The target is an ASCH domain-containing protein from Xanthomonas, possibly just one domain of it: MPDTTSPVYAVGQLWRCRGRTATETPLLLINQIDVHPHGGQILHVSISDIQVRHAGLPDGILDALPHIPVIAQTLERSAAEHVGNAAPNQDYLPGYAEWKAAFDAGNAGSFGIAVAEILQIVEGQLAKRDQLPN

The starting design is an 88-residue minibinder: MDEIMKRLLDWAKKAASEGEWRIFITLSGSDLFIFFGPADDEDGDFFAFLFYSKDEKKDKDKYYFAVANEEDKDEYEELREEFEEVVA

Folding the sequences together gives this model.
Amino acid sequence: MPDTTSPVYAVGQLWRCRGRTATETPLLLINQIDVHPHGGQILHVSISDIQVRHAGLPDGILDALPHIPVIAQTLERSAAEHVGNAAPNQDYLPGYAEWKAAFDAGNAGSFGIAVAEILQIVEGQLAKRDQLPN
Amino acid sequence: MDEIMKRLLDWAKKAASEGEWRIFITLSGSDLFIFFGPADDEDGDFFAFLFYSKDEKKDKDKYYFAVANEEDKDEYEELREEFEEVVA
Repeated sequence: MPDTTSPVYAVGQLWRCRGRTATETPLLLINQIDVHPHGGQILHVSISDIQVRHAGLPDGILDALPHIPVIAQTLERSAAEHVGNAAPNQDYLPGYAEWKAAFDAGNAGSFGIAVAEILQIVEGQLAKRDQLPN
Repeated sequence: MDEIMKRLLDWAKKAASEGEWRIFITLSGSDLFIFFGPADDEDGDFFAFLFYSKDEKKDKDKYYFAVANEEDKDEYEELREEFEEVVA
């Protein structure tokens, strides 16, 4: 029987991965898994152990993102390693509900880029938050 | 949930449906991030993104719309204008 070395993802898994710098090692918690009608898993992760600059917070640091929908390529591109298990973090549910409505309509997307790139984009948008009048 | 956030989410999902695009949604506290990507892109790429955030210090909302490639800016100008009408 041929063996596969591909990871088997499951709810509750913790994955440590490469961040934006040598000292940023994000921790991913798989809270929920959906399957596209045409195949492929969507991993609804919380990302913690991060230091995203956020001037709107008291400490100036956003240390977690509660819900990011990703595919296996995000973990692969981030050199993610399975390091443990934990109960799902319920903070993902509000974002998941909105994503799920789009998924049921056939329009939901999920990130395939590395975690470091996701963090860079989010930090860049947050940096622009204080620059833009409205 | 904030009323402008609700209107943004409803508008963005409709826009994605009409454009036959993928929509990526992330909520973090008072910050809403929405990305649009092509329907047939298995790599999870996106061509536009926006955010909306309530500014608790100044009692004013903050928002931003951008395209992933600046050369596509004119192509998505109508989408940008619709976004601004929703948050205005």

The site combines a target loop, G106 to I113, with a helix bearing E98 and A102 and another running from I121 to R129. The binder's first strand lies along that loop, its first helix meets the target's E98, and its F33, F35 and F46 cover target residues such as F111, I121 and V122. Nothing here has been made or tested, so all structures and binding effects are computed predictions. Each variant is compared with the baseline, the best design up to that point.

Making R22D and L27I in the binder's first strand brings a large predicted gain. R22 hydrogen-bonds to the backbone of the target's G106 and touches G109, whereas the shorter aspartate lies along N107, A108 and G109. I27 keeps the leucine's contact with target G95 but gives up P94. Nearby, binder A16 and I23 pick up target N107 and A102 respectively. The strand may be seating better, though neither substitution can be credited separately. Both enter the baseline.

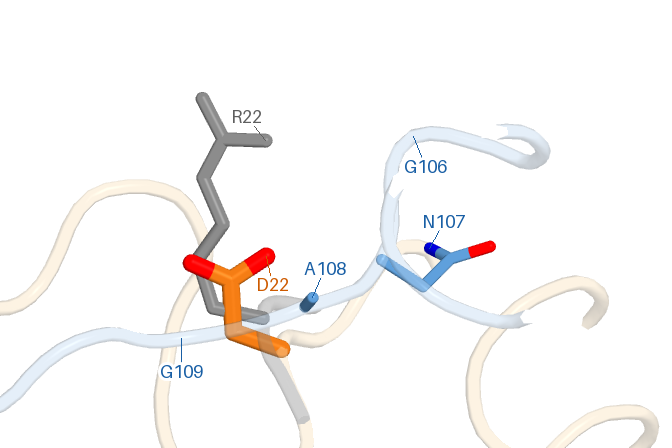
R22D beside target G106 to G109, with the old side chain in gray, the new one in orange and target residues in blue. The close-ups each come from a single predicted structure, whose polar contacts are dashed; only those that persist from model to model count as bonds in the text.

With M1Q and A16L, the predicted effect is strongly negative, and the binder has no convincing placement. M1, at the chain's tip, only grazes the target's E98. A16, in the first helix, sits against target N107 and makes a backbone hydrogen bond to it. Leucine may be too bulky there, although it is not tested alone.

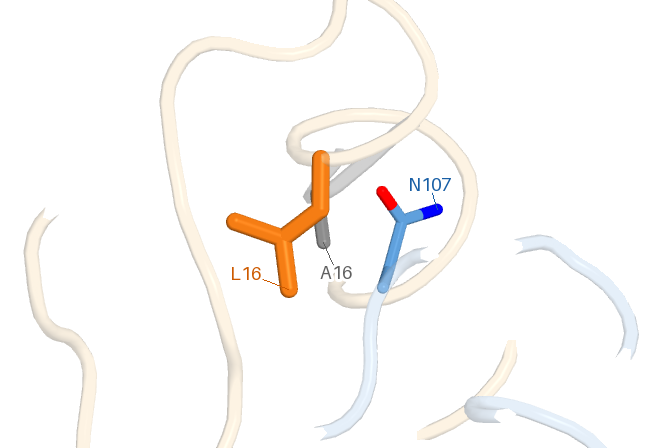
A16L near target N107.

Pairing D22G with F33L also gives a large predicted loss, again without a reliable complex. Glycine removes the side chain lying along the target loop and makes the strand more flexible. In the second strand, leucine replaces a ring that covers target V122, Q125 and L126. Either could be responsible.

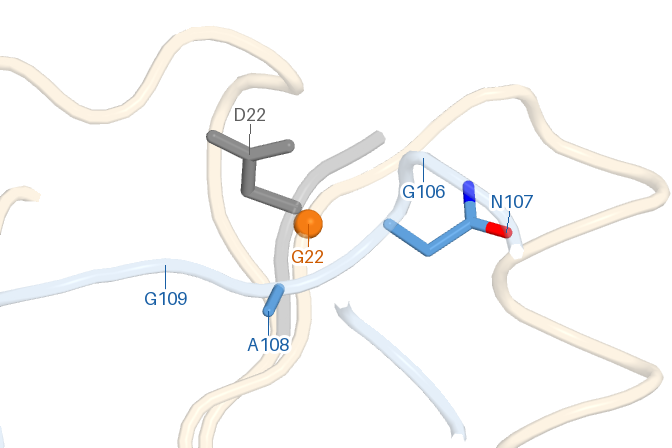
D22G beside target G106 to G109.

I23L, in the first strand, is a predicted loss. The backbone hydrogen bonds to target N107 and G109 survive, but the contact with A102 goes, and binder K13 leaves target A101. Isoleucine branches closer to the backbone than leucine, a shape that suits strands and apparently helps it meet the target helix.

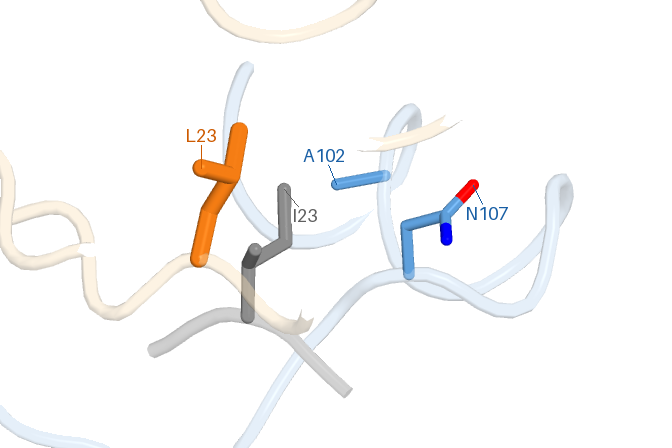
I23L with target A102 and N107.

For F46L with F49M, the predicted effect is negative. In a binder loop, F46 rests on the target's F111 and I121, while leucine just brushes I121. In the third strand, methionine keeps F49's contact with target Q125. The lost hydrophobic packing at 46 is the likelier cause, though the two are not separated.

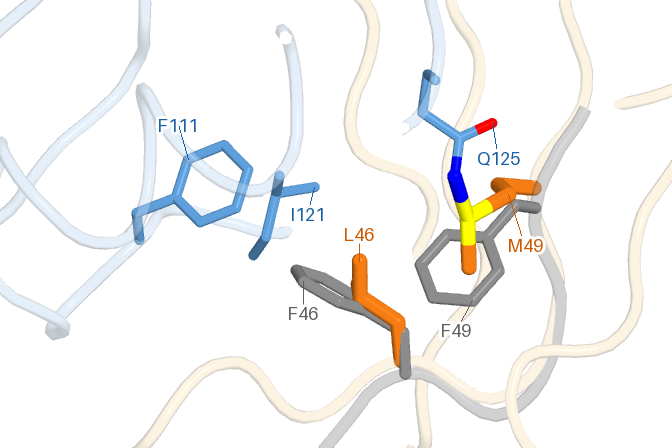
F46L and F49M with target F111, I121 and Q125.

Changing the first helix with L9F, A16T and S17E produces a large predicted loss. No dependable binding arrangement emerges. In the baseline, L9 lies against target E98, A16 sits on N107, and S17 skims N107. All the replacements are larger, so crowding is plausible.

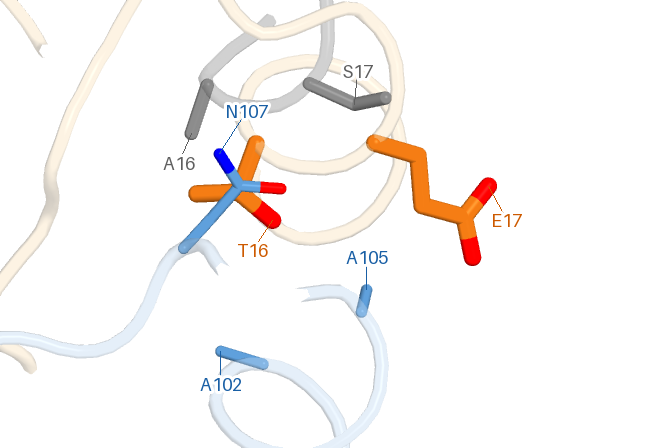
A16T and S17E near target A102, A105 and N107, with the variant overlaid on the earlier design's pose.

E42H, in a binder loop, yields a large predicted gain. The glutamate already touches target I71 and pairs its backbone with G112. Histidine keeps this, extends the backbone pairing to I113, and hydrogen-bonds to both the side chain and backbone of S110. Its ring can donate hydrogen bonds, which glutamate normally cannot, and that probably helps fasten the loops together. H42 is carried forward.

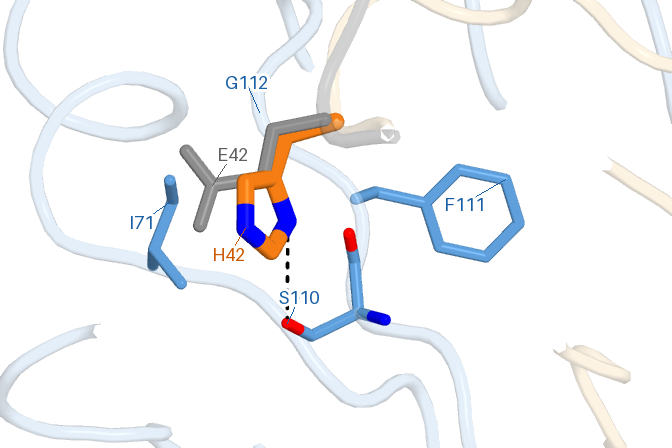
E42H with target I71, S110, F111 and G112.

S17K leaves predicted binding about the same. Lysine, like serine, hardly reaches target N107, and neighboring binder K13 shifts from target E98 and A101 to A102. This helix position seems peripheral, and the baseline keeps serine.

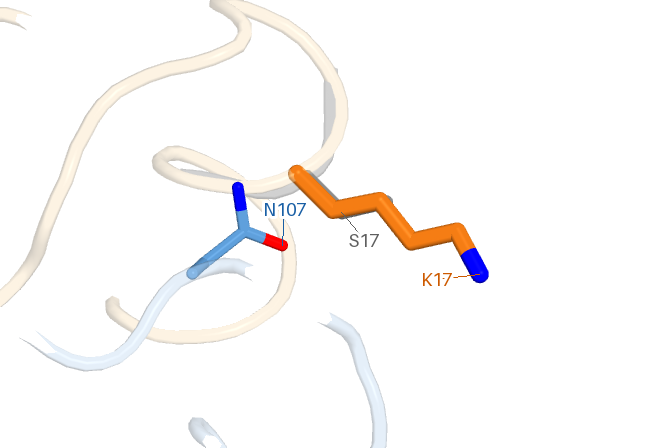
S17K near target N107.

D43Y comes out as a large predicted loss. The loop aspartate only grazes target R77 and I113. Tyrosine packs against I71 and G112 and pairs its backbone with G112 and I113, the very partners of binder H42, which loses its bond to the S110 side chain. The ring may disturb its neighbor's fit, and it also removes a negative charge near the target's arginine.

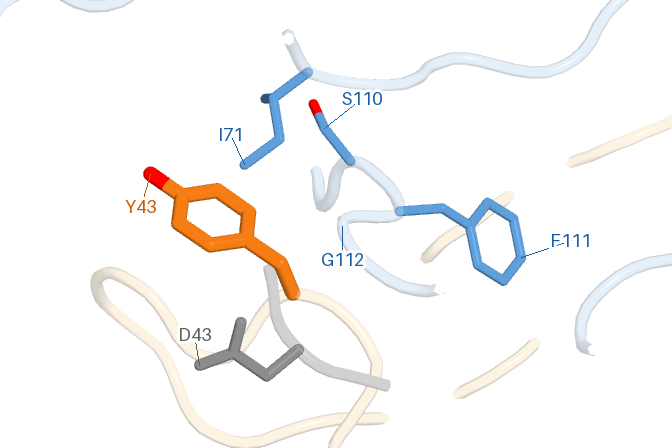
D43Y with target I71 and S110 to G112, with the old binder overlaid on the new pose.

Together, I23M, S28A and K62Y have a strongly negative predicted effect, leaving the binder's position uncertain. The variant replaces the branched side chain against target A102, the serine near P66, and a fourth-strand lysine that touches R129 and bonds to the backbone of N134. The earlier I23L result makes position 23 a suspect, without clearing the others.

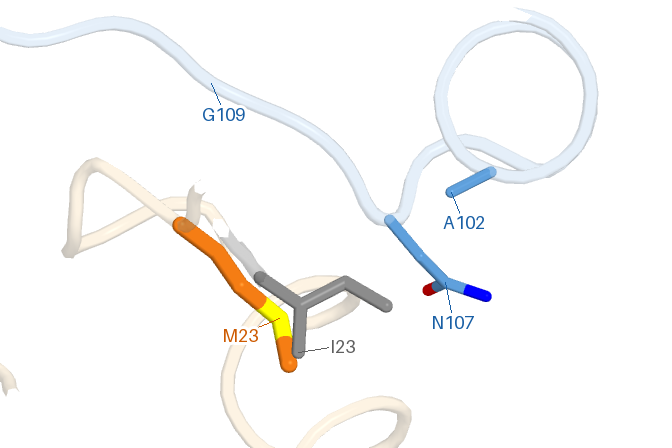
I23M with target A102, N107 and G109.

A large predicted loss follows D31L, F49S and Y64E, spread over the second, third and fourth strands. L31 trades a hydrogen bond to target H54 for packing on H54 and L62. S49 hydrogen-bonds to target Q125 where a ring used to cover it. E64 abandons the tyrosine's bonds to Q125 and its contact with L132, lying against K128 and R129 and bonding to the D130 backbone. The new contacts apparently cannot repay the loss of aromatic surface and existing bonds.

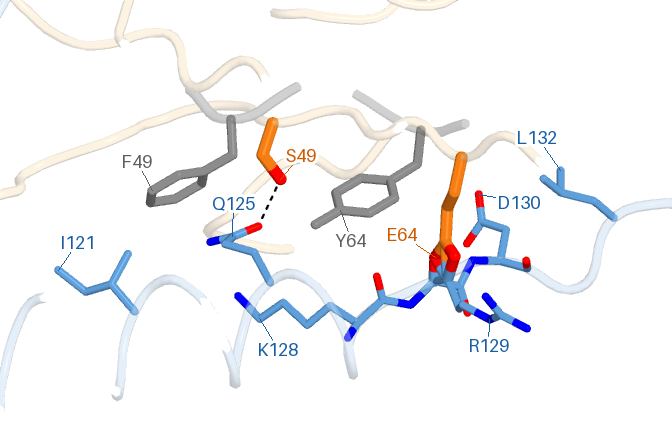
Y64E and F49S with target I121, Q125, K128, R129, D130 and L132.

A39K makes no real predicted difference. The loop alanine has no lasting target contact, and lysine merely brushes the target's G106 and N107. It is not kept at this point.

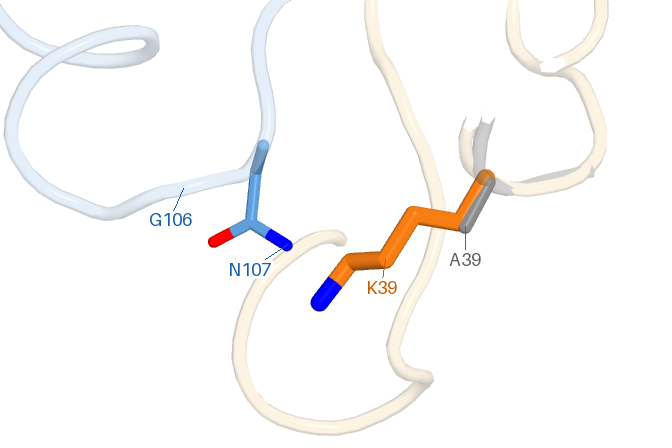
A39K near target G106 and N107.

The predicted effect of F35W is likewise neutral. In the second strand, tryptophan keeps the contacts with target F111, I121 and Q125, reaches V122 and adds a hydrogen bond to Q125. Meanwhile binder Y64 stops packing on Q125, perhaps offsetting the additions. There seems to be room for either ring, and F35 stays.

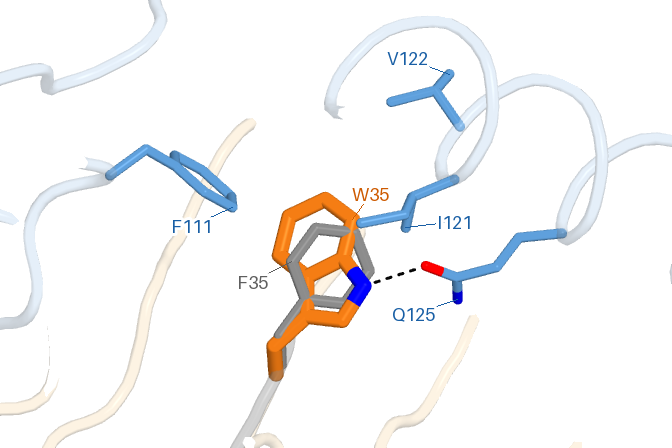
F35W with target F111, I121, V122 and Q125.

Combining T26I, A39K and Y64N gives a predicted gain. In the first strand, isoleucine gives up threonine's hydrogen bond to the target's H67 backbone but packs on F111 as well as I68. N64 retreats from Q125 and L132 and scarcely meets K128. Binder D31 gains a salt bridge to target R129, and binder F49 and F51 reach I121 and Q125 respectively, although H42 loses its bond to the S110 side chain. Since A39K was neutral alone, positions 26 and 64 are the likelier sources. All three join the baseline.

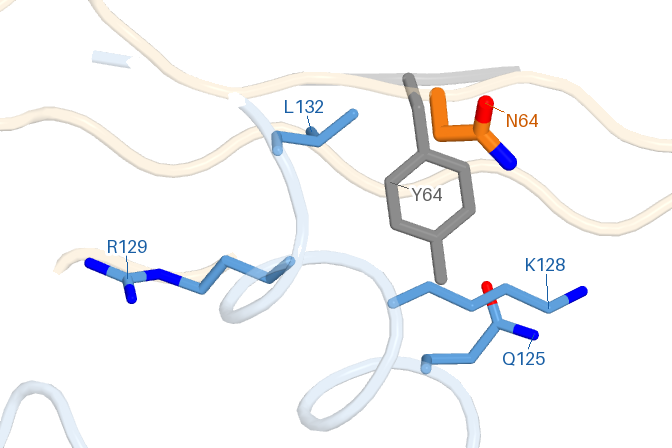
Y64N with target Q125, K128, R129 and L132.

With I26S, the predicted effect is negative. Serine restores the hydrogen bond to the target's H67 backbone but loses the packing on I68 and F111, and binder D31's salt bridge disappears. This suggests that nonpolar bulk is worth more here than a hydroxyl's bond.

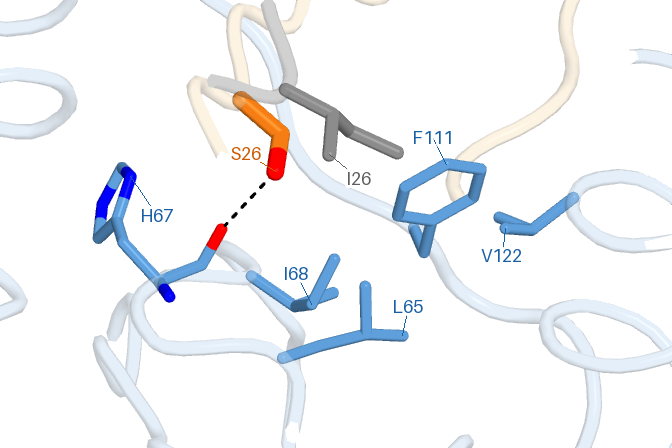
I26S among target L65, H67, I68, F111 and V122.

F33Y plus A66P amounts to a large predicted loss. Y33 retains target L126 but loses V122 and Q125, while binder F35 comes off F111. P66 loses alanine's faint contact with target K128. The added hydroxyl may fit poorly on this largely nonpolar patch, or proline, lacking a backbone NH, may distort the fourth strand.

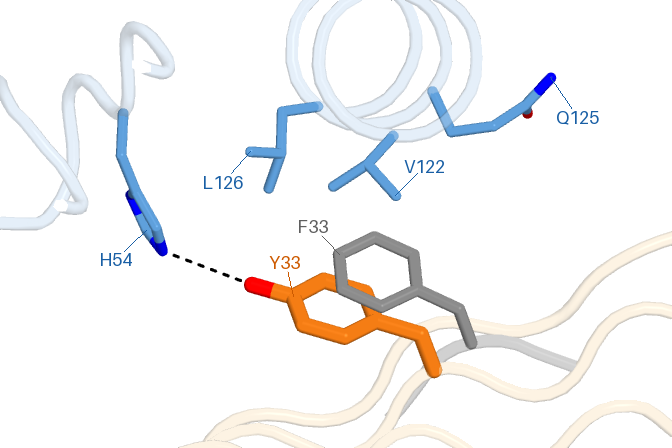
F33Y with target H54, V122, Q125 and L126.

L50M has little predicted effect and is not adopted. Both side chains at this third-strand position are almost out of reach of target Q125. Some contacts from the binder's first helix drop away, without an evident cost.

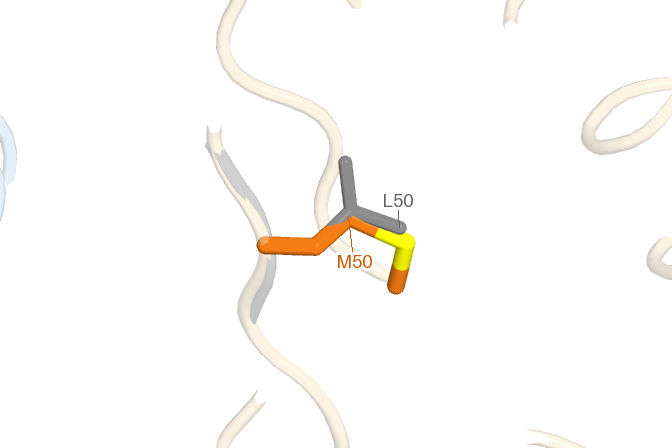
L50M, with no target residue close enough to be drawn.

Predicted binding also holds level with D22N, K39P and A66L. Asparagine lies along target N107 to G109 as aspartate does and adds a hydrogen bond to the A108 backbone, hinting that size matters more than charge at 22. P39 makes no lasting contact, L66 only skims target Q125, and binder D31 loses its salt bridge. The baseline stands.

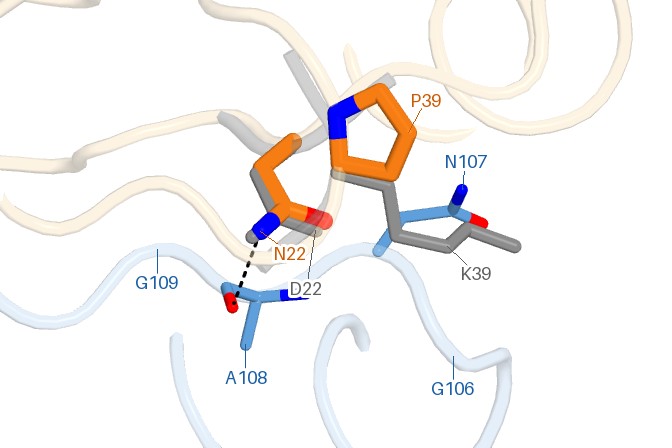
D22N and K39P beside target G106 to G109.

For A16H, F33Q and H42Q, the result is a large predicted loss. H16 still touches target N107, but the backbone hydrogen bonds to it from binder positions 16 and 21 are gone. Q33 bonds to target Q125 while leaving V122 and L126. Q42 keeps the backbone pairing with G112 and I113 yet loses the bond to the S110 backbone. Each removes something, so the blame cannot be divided.

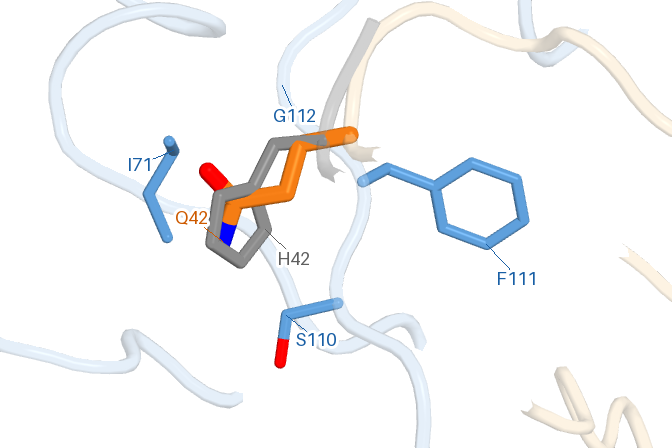
H42Q with target I71, S110, F111 and G112.

The best design overall carries R22D, T26I, L27I, A39K, E42H and Y64N. It has a confidently modelled interface and a large predicted gain over the start: MDEIMKRLLDWAKKAASEGEWDIFIIISGSDLFIFFGPKDDHDGDFFAFLFYSKDEKKDKDKYNFAVANEEDKDEYEELREEFEEVVA

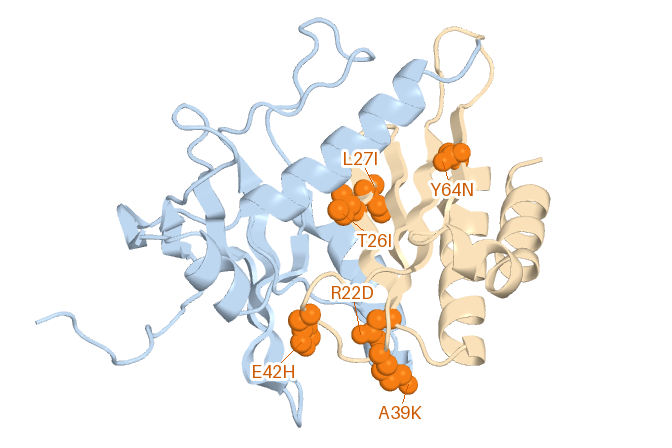
The whole final complex, with the target in pale blue, the binder in pale orange and side chains that differ from the start as orange spheres.

For this target, the predictions favor a binder that grips the G106 to I113 loop through backbone hydrogen bonds from positions 23 and 42. Isoleucine suits 23, against the target's A102, and histidine suits 42, where it reaches S110. A compact polar residue, aspartate or asparagine, fits at 22.

Beside that grip, they favor nonpolar cover for the target's I68, F111, I121 and V122: isoleucine at binder position 26, phenylalanine or tryptophan at 35 and, on the evidence of combined substitutions, phenylalanine at 33, 46 and 49. Binder K13, D31 and D43 supply modelled salt bridges to target E98, R77 and R129, with K13 meeting E98, D31 meeting R129 and D43 meeting R77. Binder positions 17, 39 and 50 look tolerant.

The predictions argue against leucine at 23, serine at 26 and tyrosine at 43. Enlarging A16 or replacing F33 also looks risky, since every variant that does so is a large predicted loss, though always with other substitutions present.